The binder covers a largely helical face of a gammaproteobacterial cytochrome c, where stretches rich in glycine are bordered by charged side chains. The binder itself is a 71-residue miniprotein.

Target sequence: MKTLTKTLAVSAVSLMVFSASAQVASSEKQAARATETRQAVFKLLGANMGPLGGMARGKVPFDAQLAEKHATRINQLSLMIGDYTALDTSKFKTNTEALDKVWTDRASFEKHINDLTDASANLMKVAASGNEGEIKKAIGGVGKTCGGCHDNFKKD

Starting binder: MESLVDVVAETPGGTASEEQLRAFAASDDPDEPWDSRASWFRIKVAVALDSGDPDELRRVQREFAAWYRSR

Predicted starting complex, target first:
């Protein structure tokens, strides 16, 4: 009885830490560190989206293999967003443009993440074909998911 | 003097010229965030121009104008 009770209490706490992003930052240092980490993920997303946008807009030479490489990176980064945005930092003032909706409307936020994962996976597949028109169209699909997330979850 | 953004967003019925739309899609704004709706619309306009589908181009322009006025 005592051993099962202690085990259940520890398991329940652990499950609450992992489930539904219920974890809230408990200090200014923790909030600042989490903010920096999630900003790093979004900075890398931008660094890979820039060349794709340049190709689609005719600003840089088109290259199907580079499009596939950038799409692969965006896809992997998108799989990381959930983990590195899970800690709710809204109780502390951090240097962030993220809206509280990232945590208060978590289901909608995660849907936008999944849309990015799907769009970048499609771009990876399409880029392997080498078809410039279809690749540029798929780049537009990735950009659409980024713009939608920005509008709903970032400050103006 | 109107910016390319204003011309594309404010031309009635999605009837900005192909030249204006290409200039808009290719134009740079160093202060424009990479994940902004405006950045995405530059990509979408470029893709629509390359597709040769005039109905899609008008639809994209109208979508942009609607967003631009609501911001």
């Amino acid at each position: 009885m005592k051993t099962l009770t202690k085990t259940l209490a520890v398991s329940a706490v652990s499950l609450m830490v992992f489930s539904a992003s219920a974890q809230v930052a408990s200090s200014e240092k923790q909030a600042a560190r989490a903010t920096e980490t999630r900003q790093a993920v979004f900075k890398l997303l931008g660094a890979n989206m820039g060349p794709l946008g340049g190709m689609a807009r005719g600003k840089v030479p088109f290259d199907a293999q580079l499009a596939e490489k950038h799409a692969t990176r965006i896809n992997q980064l998108s799989l990381m967003i959930g983990d590195y945005t899970a800690l709710d930092t809204s109780k502390f003032k951090t240097n962030t443009e993220a809206l509280d909706k990232v945590w208060t409307d978590r289901a909608s936020f995660e849907k936008h993440i999944n849309d990015l994962t799907d769009a970048s996976a499609n771009l990876m597949k399409v880029a392997a074909s080498g078809n410039e028109g279809e690749i540029k169209k798929a780049i537009g699909g990735v950009g659409k998911t980024c713009g939608g997330c920005h509008d709903n979850f970032k400050k103006d | 003097m109107e910016s390319l953004v204003d011309v594309v967003a404010e031309t009635p019925g999605g009837t900005a010229s192909e030249e204006q739309l290409r200039a808009f899609a290719a134009s740079d704004d160093p202060d424009e965030p990479w994940d902004s709706r405006a950045s995405w619309f530059r990509i979408k306009v470029a893709v629509a121009l390359d597709s040769g589908d005039p109905d899609e181009l008008r639809r994209v322009q109208r979508e942009f104008a609607a967003w631009y006025r609501s911001r």

All structures and changes in binding described here are computed, and none is measured.

At the start, the binder's second helix and the following loop meet the target's Arg57 and Lys59. Further along, that loop lies over the target's Gly46, Met49 and His150, while the third helix runs from the target's Asp151 to Lys136. Substitutions are always in the binder, and each candidate is made from, and compared with, the best design so far.

The first candidate changes aspartate 35 to glutamine. This loop aspartate rests on the target's His150 and forms a salt bridge with Lys154. The candidate is predicted to bind worse and cannot be placed reliably on the target. Losing the negative charge is a plausible cause.

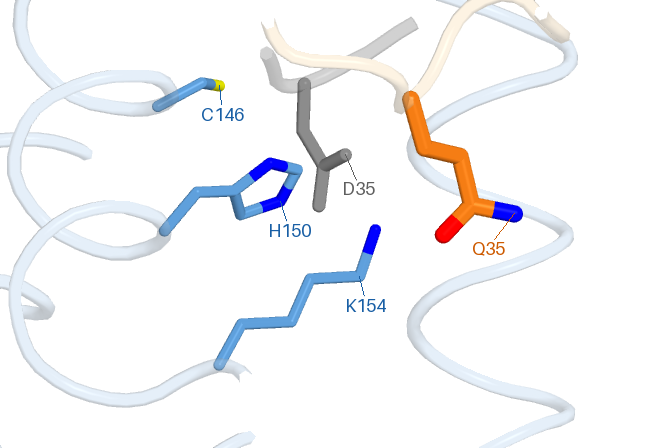
Aspartate 35 to glutamine near the target's His150 and Lys154, with the old side chain gray, the new one orange and target residues blue. Dashes in these pictures mark polar contacts in a single prediction; the discussion ignores those that don't recur across predictions.

Next, aspartate 28 to tyrosine replaces a loop residue that pairs with the target's Arg57 and Lys59. The predicted effect is strongly negative, and the model finds no dependable arrangement for the complex. A bulky, neutral ring probably cannot stand in for a carboxylate between these positive groups.

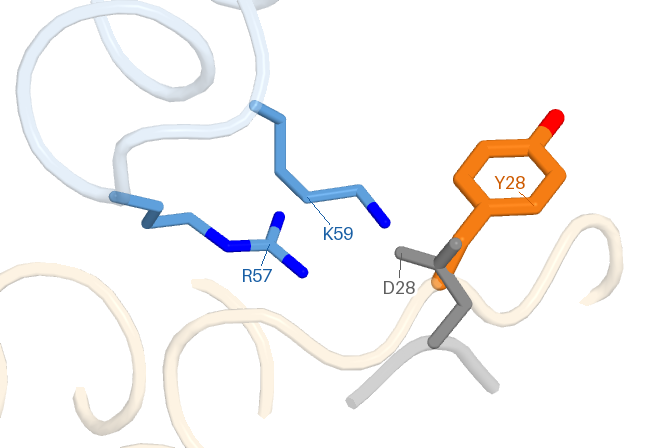
Aspartate 28 to tyrosine beside the target's Arg57 and Lys59.

In the third helix, tryptophan 40 to tyrosine alters a residue that lies against the target's Gly143 and Lys144 and hydrogen bonds to the backbone of Gly140. This candidate is predicted to bind better and is carried forward. Tyrosine keeps the packing without the hydrogen bond, so a smaller side chain may simply fit more easily against this helix.

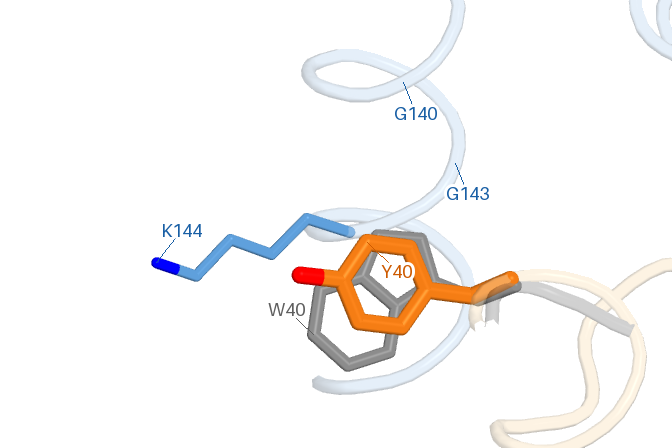
Tryptophan 40 to tyrosine by the target's Gly140, Gly143 and Lys144.

Tryptophan 34 to proline swaps out a loop residue spread over the target's Leu45, Gly46, Met49 and Cys146. The predicted effect is positive, making this the best design so far. Proline sits on Gly46 and Gly50, and the neighboring binder Asp35 now touches Gly46 and Met49 and hydrogen bonds to His150. The salt bridges from Asp35 to the target's Lys154 and from binder Asp28 to the target's Arg57 are lost. Glycines leave a helix surface exposed, and a compact, stiffer loop may settle closer to it.

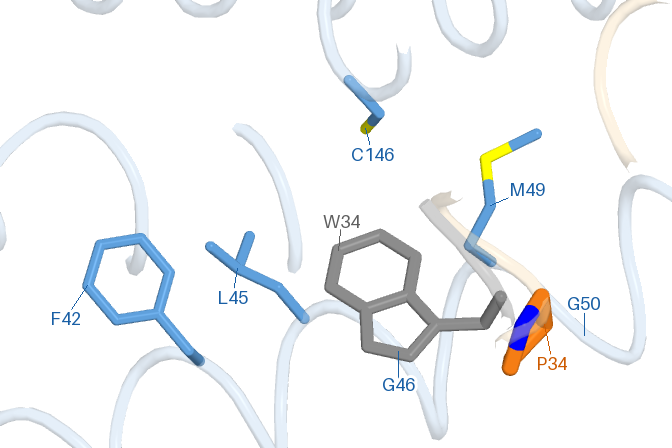
Tryptophan 34 to proline over the target's Leu45, Gly46, Met49 and Gly50.

One candidate combines alanine 25 to arginine with arginine 37 to glutamine. Ala25, in the second helix, bonds through its backbone to the target's Arg57, while Arg37, in the third, touches Gly147 and forms a salt bridge with Asp151. Predicted binding is about the same, and the pair is not kept. The backbone bond at 25 survives, and glutamine trades the salt bridge for a hydrogen bond to the backbone of the target's Gly148. Gains and losses may cancel.

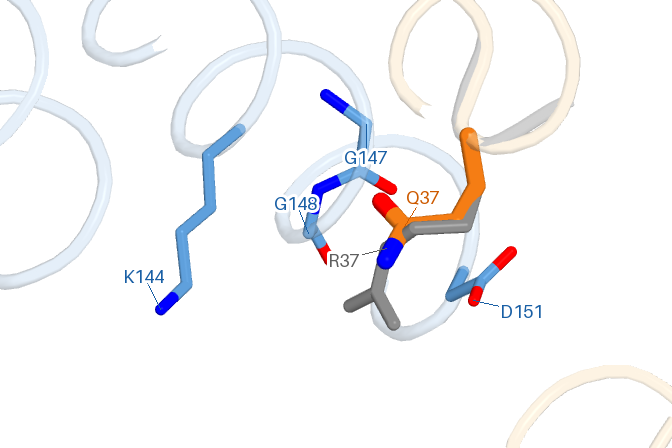
Arginine 37 to glutamine near the target's Gly147, Gly148 and Asp151.

Aspartate 35 to tryptophan acts on a residue that now nestles among the target's Gly46, Met49, Cys146 and His150, hydrogen bonding to the histidine. The result is predicted to bind far worse. Tryptophan retains only the packing on Gly46 and His150, and the binder's Trp67 loses its hydrogen bond to the target's Asp151. The site seems ill suited to a large, uncharged ring.

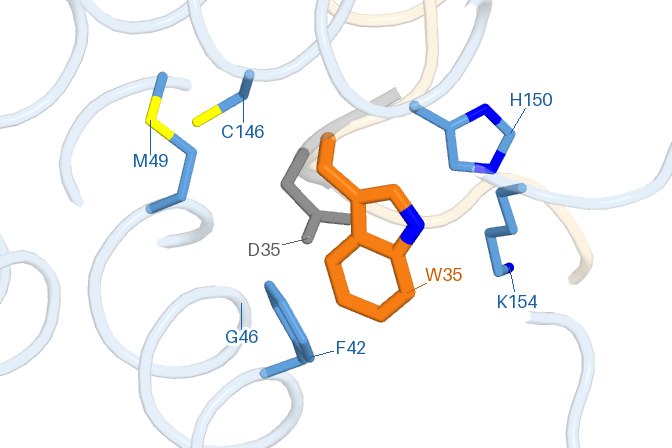
Aspartate 35 to tryptophan among the target's Gly46, Met49, Cys146 and His150.

Arginine 37 to proline changes the side chain that rests on the target's Gly147 and pairs with Asp151. Here the predicted effect is negative. Proline touches Gly147, His150 and Asp151, but in this design that packing apparently does not make up for the salt bridge.

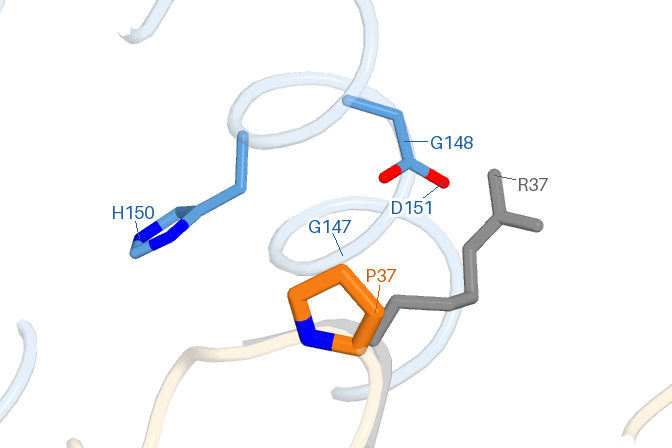
Arginine 37 to proline beside the target's Gly147, His150 and Asp151.

Aspartate 50 to glutamate comes together with tryptophan 67 to histidine. Asp50, in the third helix, pairs with the target's Lys136, and Trp67, in the fourth, hydrogen bonds to Asp151. The candidate is predicted to bind much worse, with its position on the target left uncertain. Either a change of reach could disturb one of these polar links, or the smaller ring could support the fold less well.

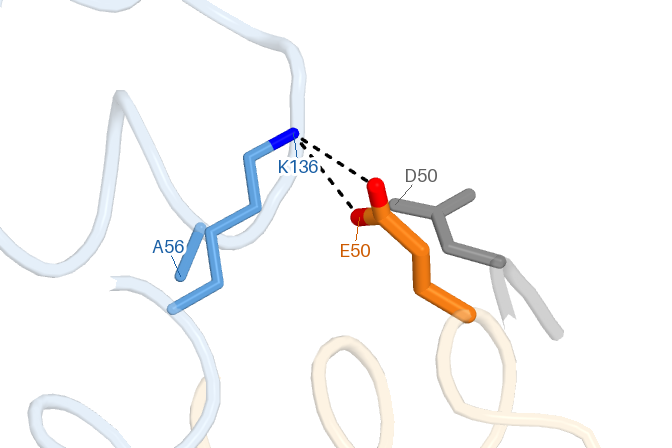
Aspartate 50 to glutamate near the target's Ala56 and Lys136.

Another pairing is aspartate 35 to proline and tyrosine 40 to tryptophan. The aspartate hydrogen bonds to the target's His150, and the tyrosine lies on Gly143 and Lys144. A large negative effect is predicted, and no trustworthy complex emerges. The carboxylate is gone and the previously less favored tryptophan is back, so both substitutions may contribute.

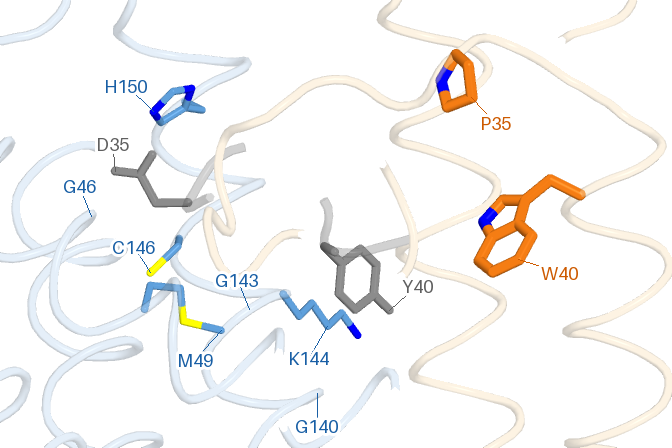
Aspartate 35 to proline and tyrosine 40 to tryptophan, laid onto the earlier design's pose by the target's His150, Gly143 and Lys144.

Arginine 37 to tyrosine and arginine 42 to valine both fall in the third helix. Arg37 pairs with the target's Asp151, whereas Arg42 leans on Arg57 despite their like charges. This design is predicted to bind far worse and has no well-defined placement. Any relief from repulsion at 42 seems outweighed by lost packing there or by the change at 37.

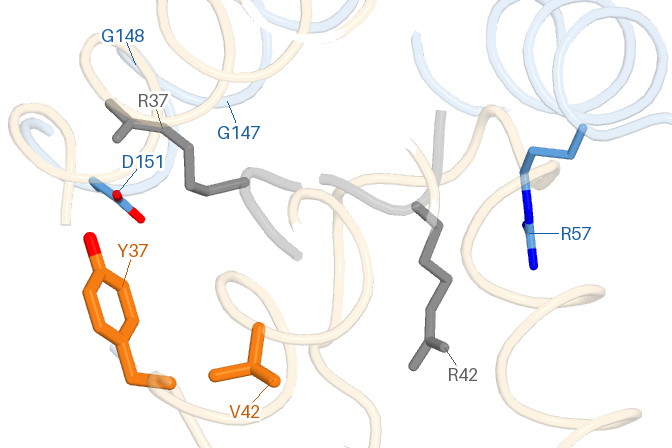
Arginine 37 to tyrosine and arginine 42 to valine, laid onto the earlier design's pose near the target's Asp151 and Arg57.

Aspartate 35 to serine is tried with valine 47 to alanine. Asp35 bonds to the target's His150, and Val47, in the third helix, packs against Lys136 and Lys137. The predicted effect is strongly negative, and the docking is unreliable. Serine lacks the charge, and alanine offers less surface to the lysines' hydrocarbon stems, though their shares cannot be separated.

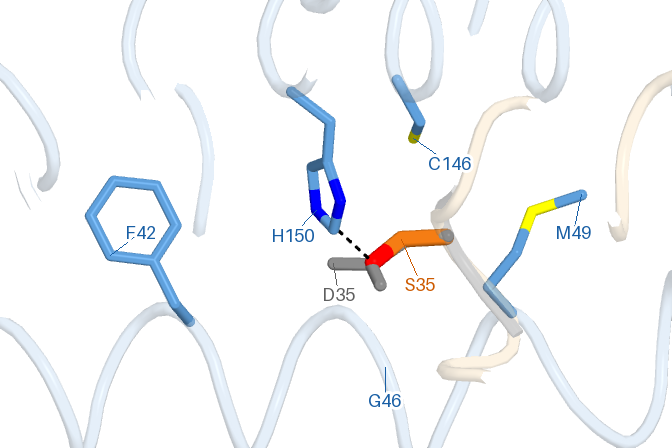
Aspartate 35 to serine near the target's Gly46, Met49, Cys146 and His150.

Leucine 4 to proline accompanies aspartate 35 to tyrosine. Leu4 is in the first helix and makes no lasting target contact, while Asp35 sits by the target's Gly46, Met49, Cys146 and His150. The candidate is predicted to bind much worse. Tyr35 gains a main-chain hydrogen bond with the target's Gly147 but loses the one to His150. Pro4 stays out of the interface, though it could also do harm by disrupting its helix.

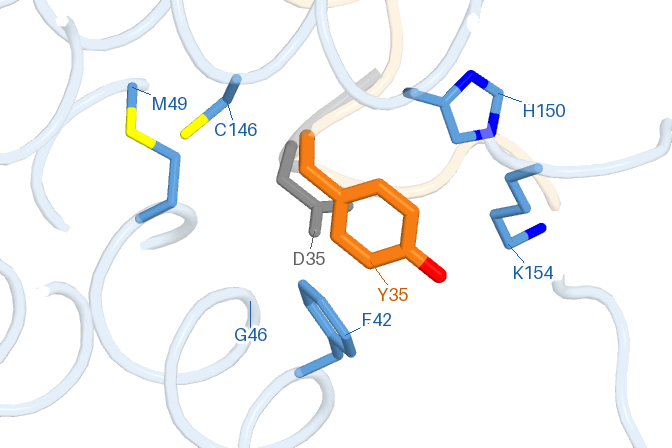
Aspartate 35 to tyrosine by the target's Gly46, Cys146 and His150.

Tyrosine 40 to glycine and lysine 44 to arginine lie a turn apart on the third helix. The tyrosine covers the target's Gly143 and Lys144, and the lysine has no consistent partner. The pair is predicted to bind better and becomes the best design so far. Gly40 only grazes Gly143, while Arg44 lies along Gly140 and Lys144 despite the nearby positive charge. Binder Ile43 reaches the target's Ile139 and binder Asp28 regains Arg57, although Asp35 loses Met49, Cys146 and its hydrogen bond to His150. Removing the ring may make room for the arginine, but neither substitution is tested alone.

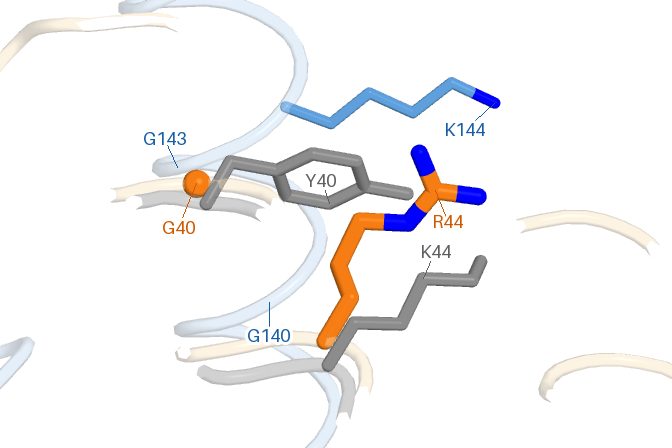
Tyrosine 40 to glycine and lysine 44 to arginine against the target's Gly140, Gly143 and Lys144.

Aspartate 35 to glutamate lengthens a side chain that now touches the target's Gly46 and His150. Predicted binding is essentially unchanged, so aspartate stays. Glutamate holds the same contacts, while the binder's Pro33 slips off His150. Since every neutral replacement came with worse predicted binding, charge may matter more here than exact length.

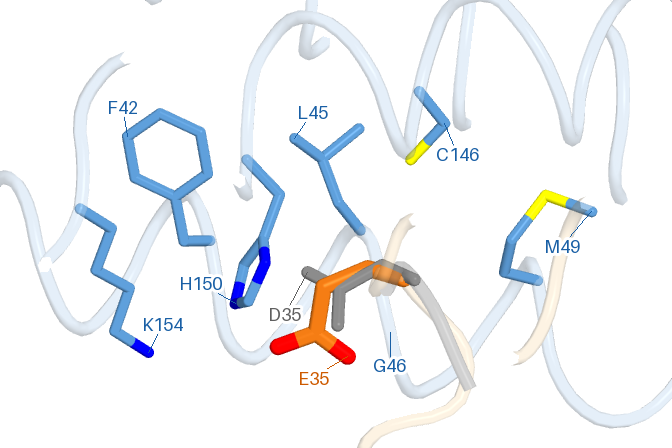
Aspartate 35 to glutamate near the target's Gly46 and His150.

Arginine 37 to proline returns, now with alanine 65 to arginine. In this design Arg37 touches the target's Gly147 and Asp151, bonding to the latter through a backbone hydrogen bond instead of a salt bridge. Ala65, in the fourth helix, has no regular target contact. The predicted effect is positive, and both substitutions are kept. Pro37 packs against Gly147, His150 and Asp151, binder Ser36 joins it on His150, and binder Pro34 reaches Met49. With no salt bridge left to lose, proline may cost less than before, and it is well tolerated near the start of a helix. Arg65 stays off the target, but an indirect contribution is possible.

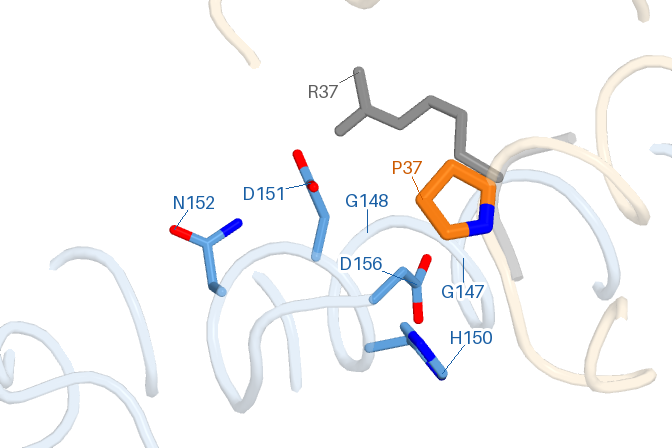
Arginine 37 to proline by the target's Gly147, His150 and Asp151.

Isoleucine 43 to valine is paired with arginine 44 to lysine. Ile43 contacts the target's Gly53, Arg57 and Ile139, and Arg44 rests on Gly140 and Lys144. The candidate is predicted to bind far worse. Valine keeps the same partners, but lysine loses the packing while staying near the charge of Lys144. The binder's Glu63 also loses its salt bridge to Lys144, and its Ser36 leaves His150. The contacts point toward position 44, although the shorter valine may share the responsibility.

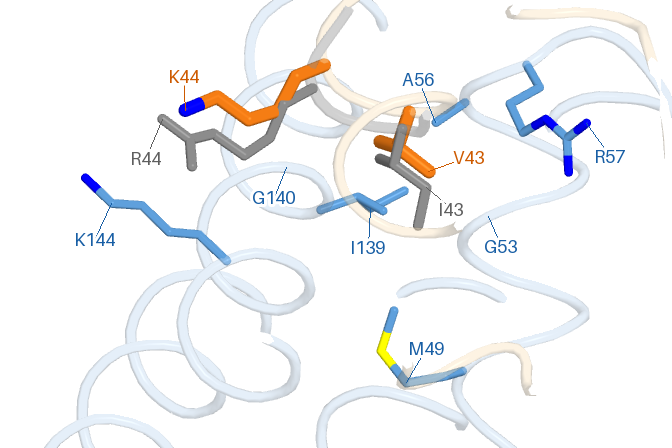
Isoleucine 43 to valine and arginine 44 to lysine near the target's Gly53, Arg57, Ile139, Gly140 and Lys144.

Arginine 44 to proline and glutamate 63 to arginine both concern the target's Lys144, which Arg44 lies against and Glu63, in the fourth helix, binds by a salt bridge. The predicted effect is large and negative, with no convincing bound structure. A mid-helix proline is likely to distort the backbone, and reversing the charge at 63 could turn attraction into repulsion.

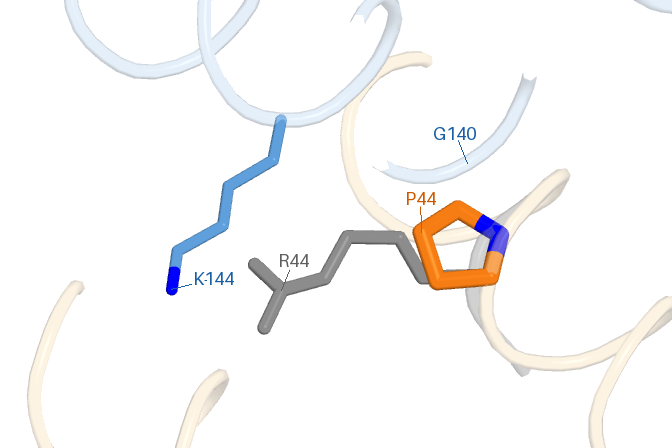
Arginine 44 to proline beside the target's Gly140 and Lys144.

Aspartate 28 to glutamate comes with alanine 46 to valine. Asp28 bridges the target's Arg57 and Lys59, and Ala46, in the third helix, touches Arg57. This candidate is predicted to bind worse. Glutamate pairs only with Lys59, valine still touches Arg57, and the binder's Asp35 and Ser36 come away from His150. Extra bulk on either side of Arg57 may shift the binder.

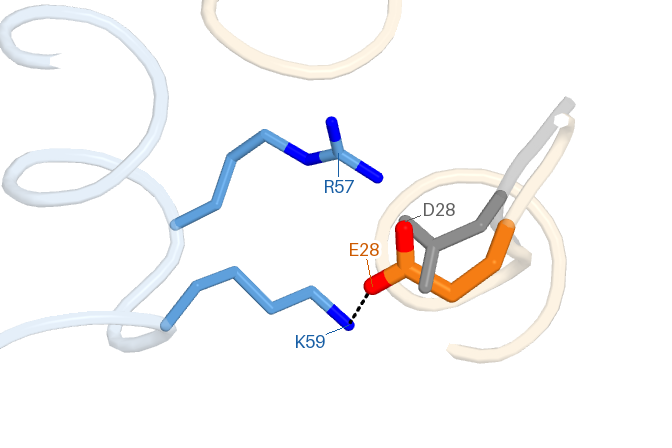
Aspartate 28 to glutamate next to the target's Arg57 and Lys59.

Serine 27 to alanine is combined with arginine 44 to tyrosine. The loop's Ser27 makes a backbone hydrogen bond to the target's Arg57, and Arg44 lies on Gly140 and Lys144. A strongly negative effect is predicted. Both new residues preserve those contacts, so the local picture does not explain the result. Elsewhere, binder Asp28 loses the target's Arg57, and binder Asp35 and Ser36 lose His150, suggesting a wider shift.

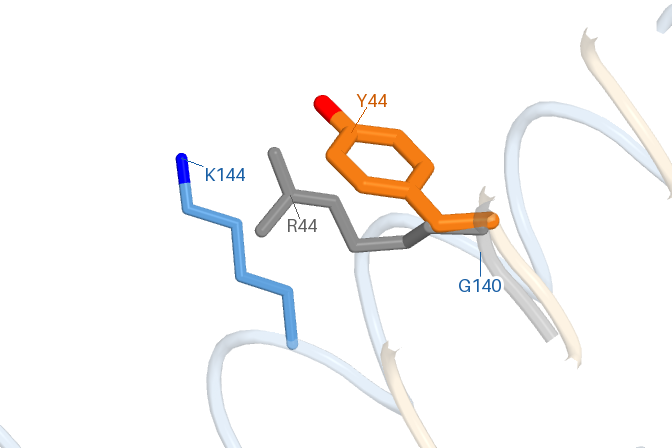
Arginine 44 to tyrosine against the target's Gly140 and Lys144.

The best design overall carries tryptophan 34 to proline, arginine 37 to proline, tryptophan 40 to glycine, lysine 44 to arginine and alanine 65 to arginine. It is predicted to bind far better than the start, and its interface is modelled with confidence.

Final binder: MESLVDVVAETPGGTASEEQLRAFAASDDPDEPPDSPASGFRIRVAVALDSGDPDELRRVQREFRAWYRSR

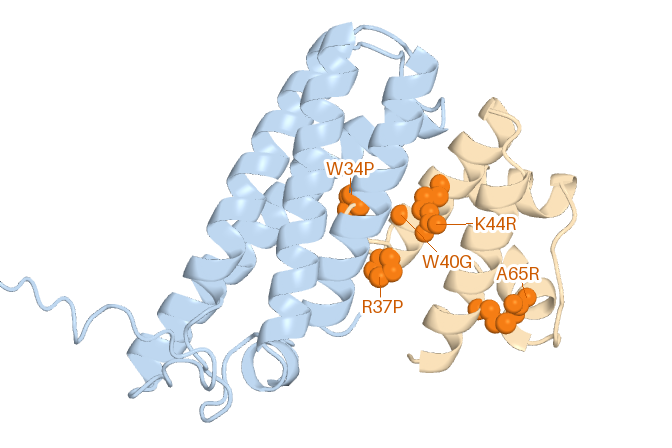
The final complex, with the target pale blue, the binder pale orange and side chains that differ from the start shown as orange spheres.

For this target, the predictions favor compact residues against the glycine-rich helices. That means proline at binder position 34, over the target's Gly46, Met49 and Gly50, and something smaller than tryptophan at 40. Glycine at 40 is favored together with arginine at 44, which lies on the target's Gly140 and Lys144. Proline at 37 depends on context, appearing in an improvement only with Arg65 and after the salt bridge to the target's Asp151 has gone.

The predictions also favor well-placed acids: aspartate at 28 for the target's Arg57 and Lys59, aspartate or glutamate at 35 beside His150, and glutamate at 63 opposite Lys144. Backbone hydrogen bonds from binder positions 25 to 27 hold the Arg57 and Lys59 edge. Packing by the binder's Ile43, Ala46 and Val47 and the hydrogen bond from its Trp67 complete the interface, although these residues, like Glu63, are only ever changed in pairs. The things to avoid are neutral or aromatic replacements at 28 and 35 and, on the evidence of paired substitutions, prolines within helices and a positive charge at 63.